# Editing an antibody Fv against SpoVG

The starting design is an antibody Fv that sits mainly on the C-terminal helix and tail of the putative septation protein SpoVG from Borrelia hermsii. All structures and binding effects here are computed, not measured.

Target: MNITDVRIRRVDNKNPGSKLLAYVTVTFDDCLVLHNIRVIRGQKGVFIVMPNRRTKVGEYKDIVHPINQSFREILQSAIFKEYVKENPSSLELEIG

Starting design: VH: QVQLVQSGAEVKKPGSSVKVSCKASGGSSSKPIDSWVRQAPGQGLEYLGEVRSFIDYENYNKKFKGRVTITADKSTSTAYMELSSLRSEDTAVYYCARTVISSTEPGKLSEYWGQGTMVTVSS VL: DVVMTQSPLSLPVTLGQPASISCRSSQSLLNNDGNTALNWFQQRPGQSPRRLIYKASNRDSGVPDRFSGSGSGTDFTLKISRVEAEDVGVYYCMQLVQSPSTFGQGTKLEIK

Co-folded model of the target and the binder:
């Protein structure tokens, strides 16, 4: 499974307390698009959140996620590489 | 603490190439930013470029137009800078620098510098 | 390229007195993420550069608190509250908002 496109939509974070930096769309093998990946500023740096939904009990569950660490790293690296191209001064790319 | 040790001074002829190494020791990081800066004798600092190998990202100062190549070897913790088609105005001290996330202070950065490598280009 | 202009270029200071170095950029250094992409460096005689300040006002690890950075937009200042003998050297500002990163021309700090 190959990542064939990554698109970054930056969010204007002039709002106090907002941690959301961008929305991401990823295309796999030129045939499957994953929407609503988010780039979030946390206390330890910038990280990726997969698309999720709120359950009836108020918890958030991922709709889609990598099932192994190897692919999680490939996905994060592809997103961060594209993010840095649009924000070359970003020094906060941490994955914990 | 991270220490950066660069390869020794070089004397080169115009038109040749030089490759300077920069070995990191004394710490670990999976997400380094490796950058290179030079300083001609008696002059200020000039940025050459950077590599973020953990995301396969590189960026070079367009002034050098493909003459500069920066690479990193994770297995040896060594970064390299190669400058081709050398000219006399490339005579300078070349510095490597590594920026990492602090292992002791979450959310903070630490930056380490090599000792510098003198490259002299003369006919 | 973003031009960085430092003032003064030569700064003689009496030991124990404050020092102030100005840096002006040809365009705003404010990132889209709200951070200011301005670093300060010190280069002691015969030594490698050392980063003092990142993001305009954050001290690097191990940097004494007598060093402080301030400013926003295009105007920035590095201050040394009480100059010590070990502070002799050349100070550089650097922008990281646009590739290639660029340095100011340097300010040589000397003890009178």
């Amino acid at each position: 499974m190959n990542i064939t496109d990554v698109r970054i939509r930056r969010v204007d974070n002039k709002n106090p307390g907002s941690k959301l930096l961008a929305y991401v769309t990823v295309t796999f093998d030129d045939c499957l698009v994953l929407h609503n990946i988010r780039v979030i500023r946390g206390q330890k740096g910038v990280f990726i959140v997969m698309p999720n939904r709120r359950t009836k009990v108020g918890e958030y569950k991922d709709i889609v996620h990598p099932i192994n660490q190897s692919f999680r790293e490939i996905l994060q690296s592809a997103i961060f590489k594209e993010y840095v191209k649009e924000n070359p001064s970003s020094l906060e790319l941490e994955i914990g | 603490q991270v220490q950066l040790v660069q390869s020794g001074a070089e004397v080169k002829k115009p038109g040749s190439s030089v490759k300077v190494s920069c070995k990191a020791s004394g710490g670990s990081s999976s997400k380094p930013i490796d950058s290179w800066v030079r300083q001609a004798p008696g002059q200020g600092l000039e940025y050459l470029g950077e590599v973020r190998s953990f995301i396969d990202y590189e960026n070079y100062n367009k002034k050098f137009k493909g003459r500069v190549t920066i690479t990193a070897d994770k297995s040896t913790s060594t970064a390299y800078m190669e400058l081709s088609s050398l000219r006399s105005e490339d005579t300078a001290v070349y510095y490597c620098a590594r920026t990492v996330i602090s292992s002791t202070e979450p959310g903070k950065l630490s930056e380490y510098w090599g000792q510098g490598t003198m490259v002299t280009v003369s006919s | 390229d973003v031009v960085m202009t430092q003032s003064p270029l030569s700064l003689p200071v009496t030991l124990g007195q404050p020092a102030s170095i100005s840096c002006r950029s040809s365009q705003s250094l404010l990132n889209n993420d709200g951070n200011t992409a301005l670093n300060w460096f010190q280069q002691r005689p015969g030594q490698s550069p050392r980063r003092l300040i990142y993001k305009a006002s954050n001290r690097d690890s191990g940097v004494p608190d007598r060093f402080s950075g301030s400013g926003s937009g295009t105007d920035f200042t590095l201050k040394i509250s009480r100059v010590e003998a070990e502070d002799v050297g050349v100070y550089y500002c650097m922008q990281l908002v646009q590739s290639p990163s660029t340095f100011g021309q340097g300010t040589k700090l000397e003890i009178k």

Numbering is sequential along each chain. Binder residues are marked VH or VL; all others belong to the target.

VH Ile55 and Tyr57 lie against the helix, where VH Asp56 forms a salt bridge with Lys81. VH Arg52 hydrogen-bonds to the tail's backbone, while VL Asn31 bonds to Ser89 and VL Lys55 pairs with Glu92. On a target strand, Arg41 pairs with VL Asp33.

## Round 1: VH K31F/D56E

VH Lys31 rests on Glu94 and Ile95, and VH Asp56 holds Lys81. What happens with an aromatic ring and a longer acid in their places?

Result: The variant scores below the parent sequence, which stays. It cannot be placed reliably, so contacts offer no explanation.

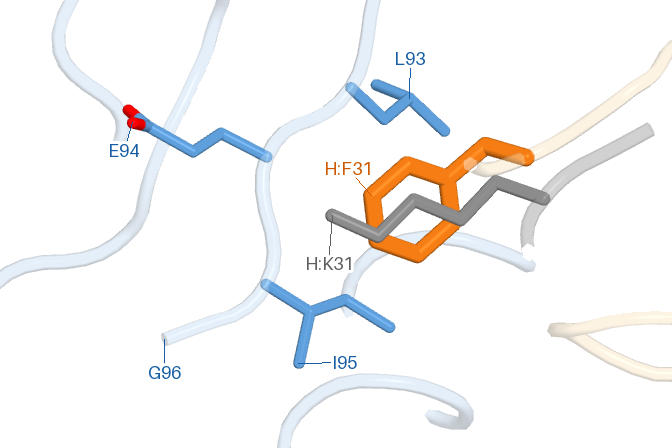
VH K31F near Glu94 and Ile95, with the old side chain gray, the new one orange and target residues blue. The close-ups each come from a single predicted structure, whose polar contacts are dashed; the description keeps to bonds found in a majority of the models.

## Round 2: VH R52W/F54S/I55D/I101K

VH Arg52 bonds to the backbone of Pro88 and Ser90, and VH Ile55 covers Ser77, Phe80 and Val84. VH Phe54 meets Leu93, which VH Ile101 grazes. How does exchanging polar and nonpolar character fare?

Result: Predicted binding is greatly reduced, and the edits are dropped. No dependable pose emerges, though putting charge against a hydrophobic patch is plausibly costly.

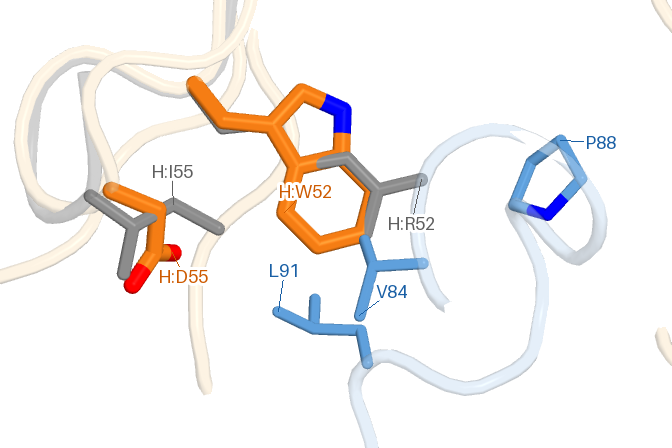
VH R52W/I55D with Val84, Pro88 and Leu91, the old binder overlaid on the new pose.

## Round 3: VH D56Y/Y57W and VL A37Q/L96I

VH Asp56 pairs with Lys81, and VH Tyr57 touches Val84 and Lys85. VL Leu96 contacts Ser89, which VL Ala37 just reaches. What do mostly bulkier replacements do?

Result: This design is far inferior by the score and is discarded. Its placement is uncertain; removing the acid or crowding the helix may contribute.

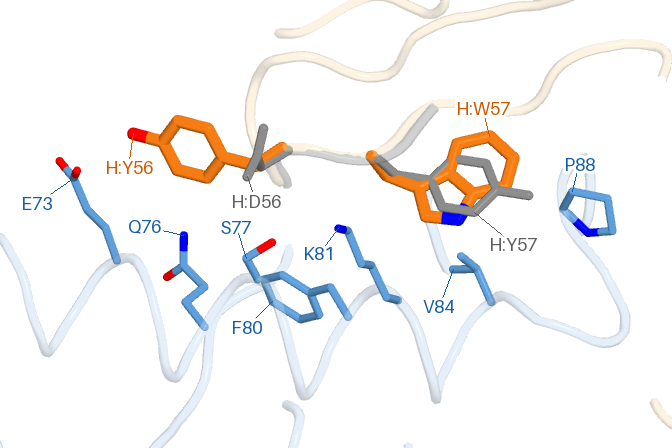
VH D56Y/Y57W with Phe80, Lys81 and Val84, the old binder overlaid on the new pose.

## Round 4: VH S110D and VL L96Y

VH Ser110 has no lasting target contact, while VL Leu96 rests on Ser89. What follows from aspartate and tyrosine here?

Result: The pair is predicted to boost binding greatly and enters the parent sequence. VL Tyr96 touches Ser89 and Leu91, and its backbone bonds to that of Ser89. VH Leu109 gains contact with Glu92. A closer fit to the tail may help, but VH Asp110, despite making no steady contact, could also act by shaping its loop.

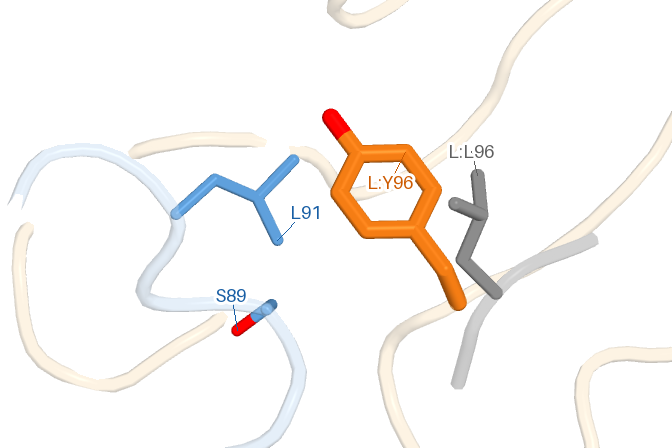
VL L96Y beside Ser89 and Leu91.

## Round 5: VH Y57W and VL N32L

VH Tyr57 lies on Val84 and Lys85, and VL Asn32 on Arg10. How do more hydrophobic side chains perform?

Result: They score far below the parent sequence and are dropped. VH Trp57 meets Lys81 and Val84, and VL Leu32 adds Asn87. However, VH Arg52 leaves Val84 and VH Phe54 leaves Leu93, suggesting that the edits disturb neighbouring packing.

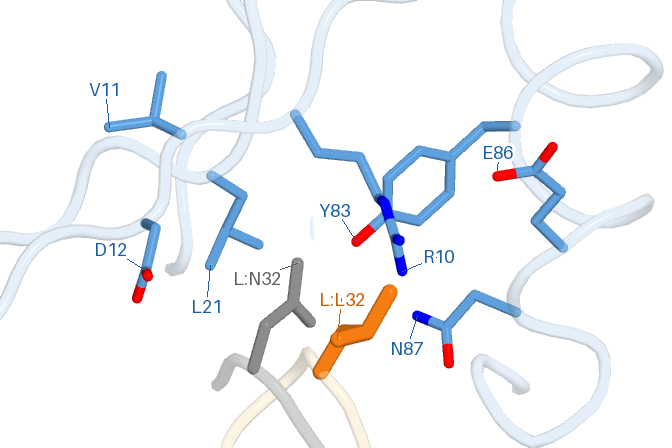
VL N32L with Arg10, Leu21 and Asn87.

## Round 6: VH S103K and VL V97I

VH Ser103 makes no steady contact, and VL Val97 only brushes Pro88 and Ser89. Do an added charge and an extra carbon matter?

Result: Predicted binding is improved, and both edits carry forward. VH Lys103 remains unengaged and VL Ile97 brushes the same residues, so the contacts leave the gain unexplained.

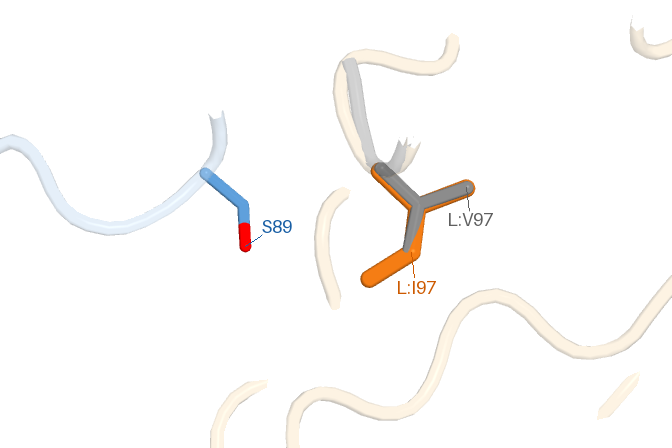
VL V97I beside Ser89.

## Round 7: VH D110S and VL N32S/Y96T/I97V

VL Asn32 now touches Arg10 and hydrogen-bonds with Val11, Asn13 and Leu21. VL Tyr96 covers Ser89 and Leu91, VL Ile97 skims the tail, and VH Asp110 has no steady partner. What comes of shrinking them all?

Result: The edits are expected to reduce affinity sharply, so the parent sequence stands. VL Ser32, Thr96 and Val97 hydrogen-bond to Arg10, Ser89 and Asn87, respectively. Yet the pose shifts and VH Arg52 loses its bonds to Pro88 and Ser90, which may outweigh those additions.

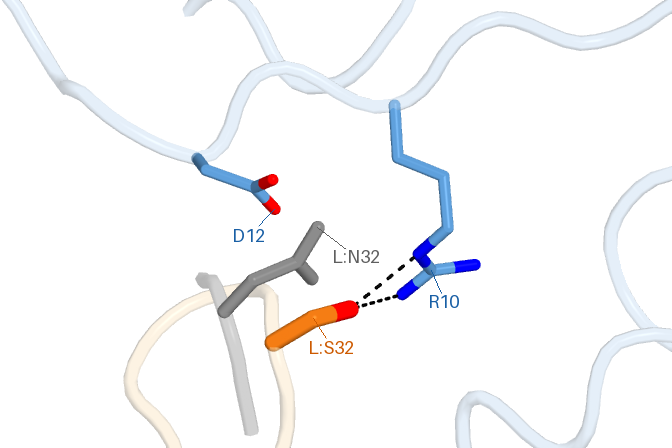
VL N32S with Arg10 and Asp12, the old binder overlaid on the new pose.

## Round 8: VH I33M/G107N and VL Y96G/I97K

VH Ile33 and VL Tyr96 both contact Leu91. VH Gly107 grazes Gln43 and Glu92, as VL Ile97 does Pro88 and Ser89. How does reshaping this surface turn out?

Result: The variant scores far below the parent sequence and is set aside. Without a trustworthy pose, disrupted packing around Leu91 is only a guess.

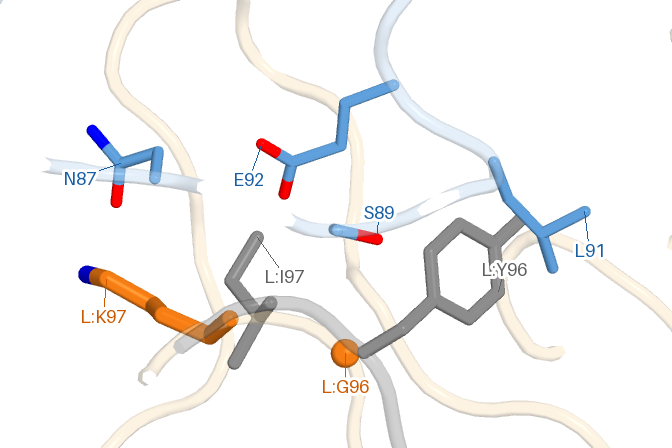
VL Y96G/I97K with Asn87, Ser89, Leu91 and Glu92.

## Round 9: VL N32S/Y96L/I97L/S99Y

VL Asn32 bonds to the backbone of Val11 and Leu21, and VL Tyr96 sits on Ser89 and Leu91. VL Ile97 and Ser99 lightly touch Pro88. What if all four change?

Result: Predicted binding is much reduced, and none is kept. VL Ser32 and Leu97 make backbone bonds to Asn13 and Ser89, VL Leu96 meets Leu91 and Glu92, and VL Tyr99 skims the tail. The cost may lie across the interface, where VH Ile33, Arg52 and Phe54 release Leu91, Pro88 and Leu93, respectively.

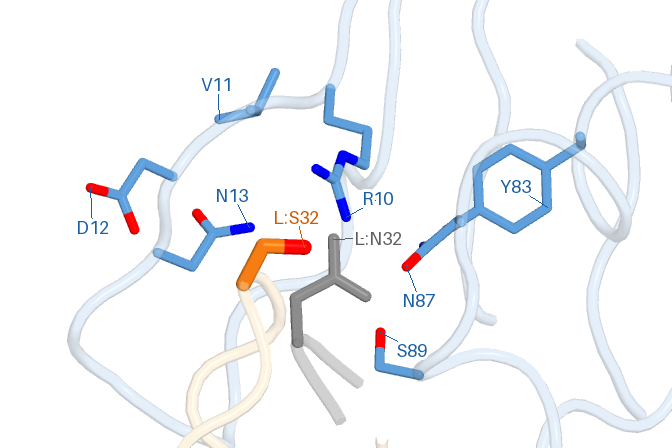
VL N32S with Arg10, Val11 and Asn13.

## Round 10: VH F54W/L109M

VH Phe54 lies against Leu93 and Ile95, and VH Leu109 against Leu91 and Glu92. What do a larger ring and a more flexible side chain bring?

Result: Predicted binding is essentially unchanged, and the parent sequence stays. Both replacements keep the same partners, and VL Asn32 gains packing against Leu21. These sites appear to tolerate similar hydrophobic residues.

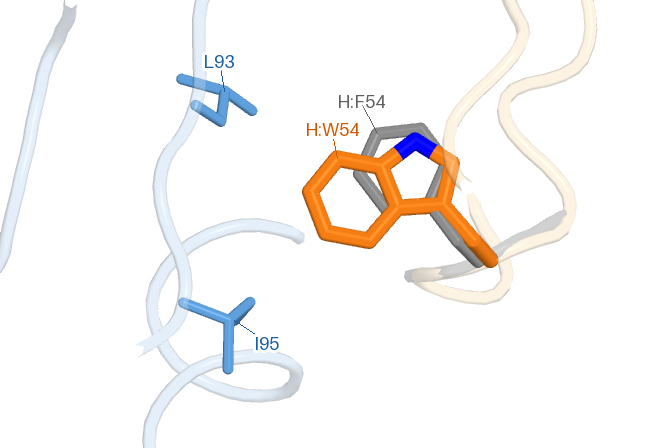
VH F54W beside Leu93 and Ile95.

## Round 11: VH R52A and VL D33Q/G34H/I97T

VH Arg52 touches Val84 and bonds to the tail, while VL Asp33 contacts Leu21 and Arg41. VL Gly34 has no steady partner, and VL Ile97 grazes the tail. What is the effect of a set that removes both charges?

Result: It is predicted to diminish binding severely and is dropped. No reliable pose is found. Losing the arginine's hydrogen bonds is a plausible cause, though that edit is not isolated.

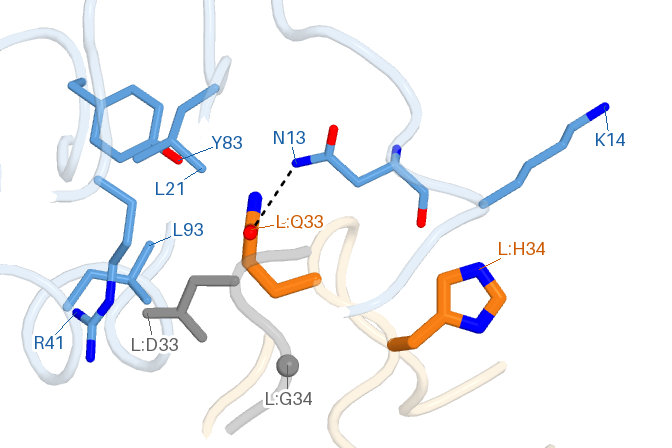
VL D33Q/G34H with Leu21, Arg41 and Tyr83.

## Round 12: VH P32Y/S53T/T104V and VL D33E

VH Pro32, Ser53 and Thr104 lack steady contacts, whereas VL Asp33 leans on Leu21 and Arg41. How does lengthening the acid fare alongside the VH edits?

Result: The variant is slightly superior by the score and becomes the parent sequence. VL Glu33 touches Leu21 and Val46, hydrogen-bonds to Ser90 and bonds through its backbone to Arg41. The edited VH residues remain unengaged, but VH Pro106 meets Lys44 and VH Gly107 bonds to Glu92. Glutamate's reach may help, perhaps partly offset as VL Asn32 loses its bonds to Val11 and Leu21.

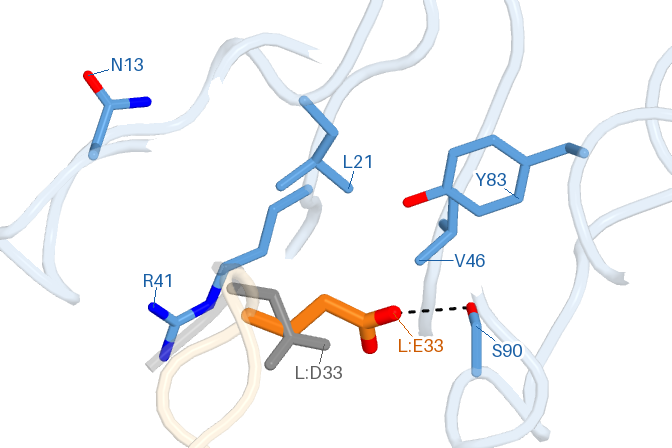
VL D33E with Leu21, Arg41, Val46 and Ser90.

## Round 13: VH P106G and VL Y96S

VH Pro106 rests on Lys44, and VL Tyr96 engages Ser89 and Leu91. What happens when both rings go?

Result: The design scores about level with the parent sequence, which is retained. VH Gly106 has no steady contact, and VL Ser96 only brushes Pro88 and Ser89. New contacts from VH Glu105 to Lys44 and VL Glu33 to Tyr83 may compensate. The tyrosine seems dispensable in this setting.

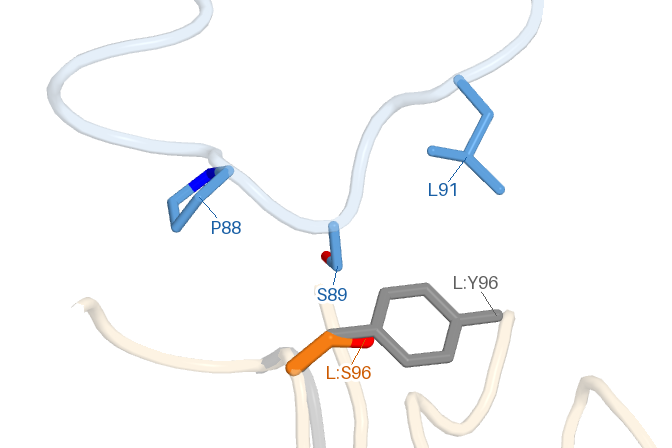
VL Y96S with Pro88, Ser89 and Leu91.

## Round 14: VH F54V and VL G34V

VH Phe54 touches Leu93 and bonds through its backbone to Ser77, while VL Gly34 just reaches Arg41. How does valine suit these positions?

Result: The edits are expected to reduce affinity slightly and are not kept. VH Val54 meets Ile95 instead, and VL Val34 grazes Pro16 and Arg41. The VH Asp56 salt bridge to Lys81 is lost, though VH Ile55 picks up Lys81 and Leu93, possibly limiting the damage.

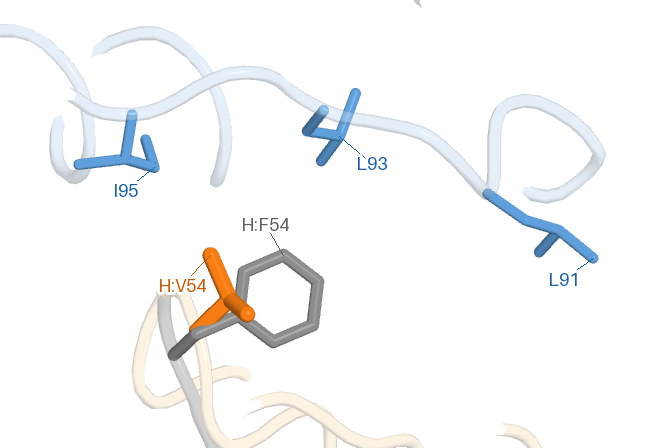
VH F54V with Leu91, Leu93 and Ile95.

## The final design

The best design comes from round 12 and scores far above the start, with a confidently predicted interface. It carries VH P32Y/S53T/S103K/T104V/S110D and VL D33E/L96Y/V97I.

Final sequence: VH: QVQLVQSGAEVKKPGSSVKVSCKASGGSSSKYIDSWVRQAPGQGLEYLGEVRTFIDYENYNKKFKGRVTITADKSTSTAYMELSSLRSEDTAVYYCARTVISKVEPGKLDEYWGQGTMVTVSS VL: DVVMTQSPLSLPVTLGQPASISCRSSQSLLNNEGNTALNWFQQRPGQSPRRLIYKASNRDSGVPDRFSGSGSGTDFTLKISRVEAEDVGVYYCMQYIQSPSTFGQGTKLEIK

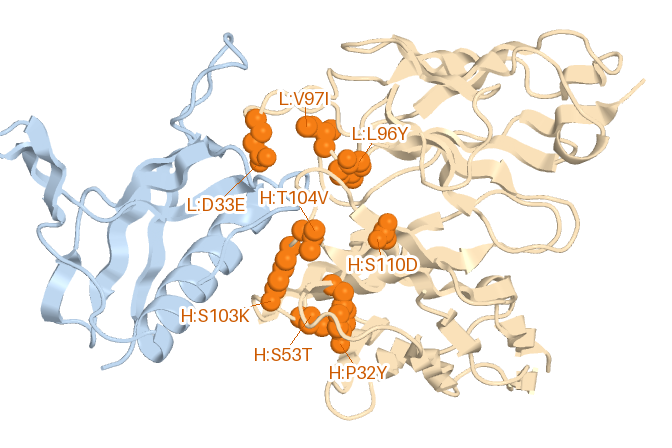
The whole final complex, with the target pale blue, the binder pale orange and side chains that differ from the start as orange spheres.

## What SpoVG wants from a binder

Every round combines edits, so preferences at single positions are inferences. Along the helix, the predictions favor hydrophobic VH Ile55 against Phe80 and Val84, acidic VH Asp56 at Lys81, and aromatic VH Tyr57 beside them.

Along the tail, they favor VH Arg52 donating hydrogen bonds to the backbone, polar VL Asn31 at Ser89 and positive VL Lys55 at Glu92. Leu93 and Leu91 suit sizeable hydrophobic partners: phenylalanine or tryptophan at VH 54, and leucine or methionine at VH 109. Tyrosine at VL 96 accompanies the largest predicted gain, although serine is later tolerated. Near the strands, VL Asn32 and the longer acid VL Glu33 are favored.

The predictions argue against combinations that replace VH Arg52 or VL Asn32, put charge at VH 55, or enlarge VH 56 or 57. New local contacts appear to count for little when the established hold on the helix and tail loosens.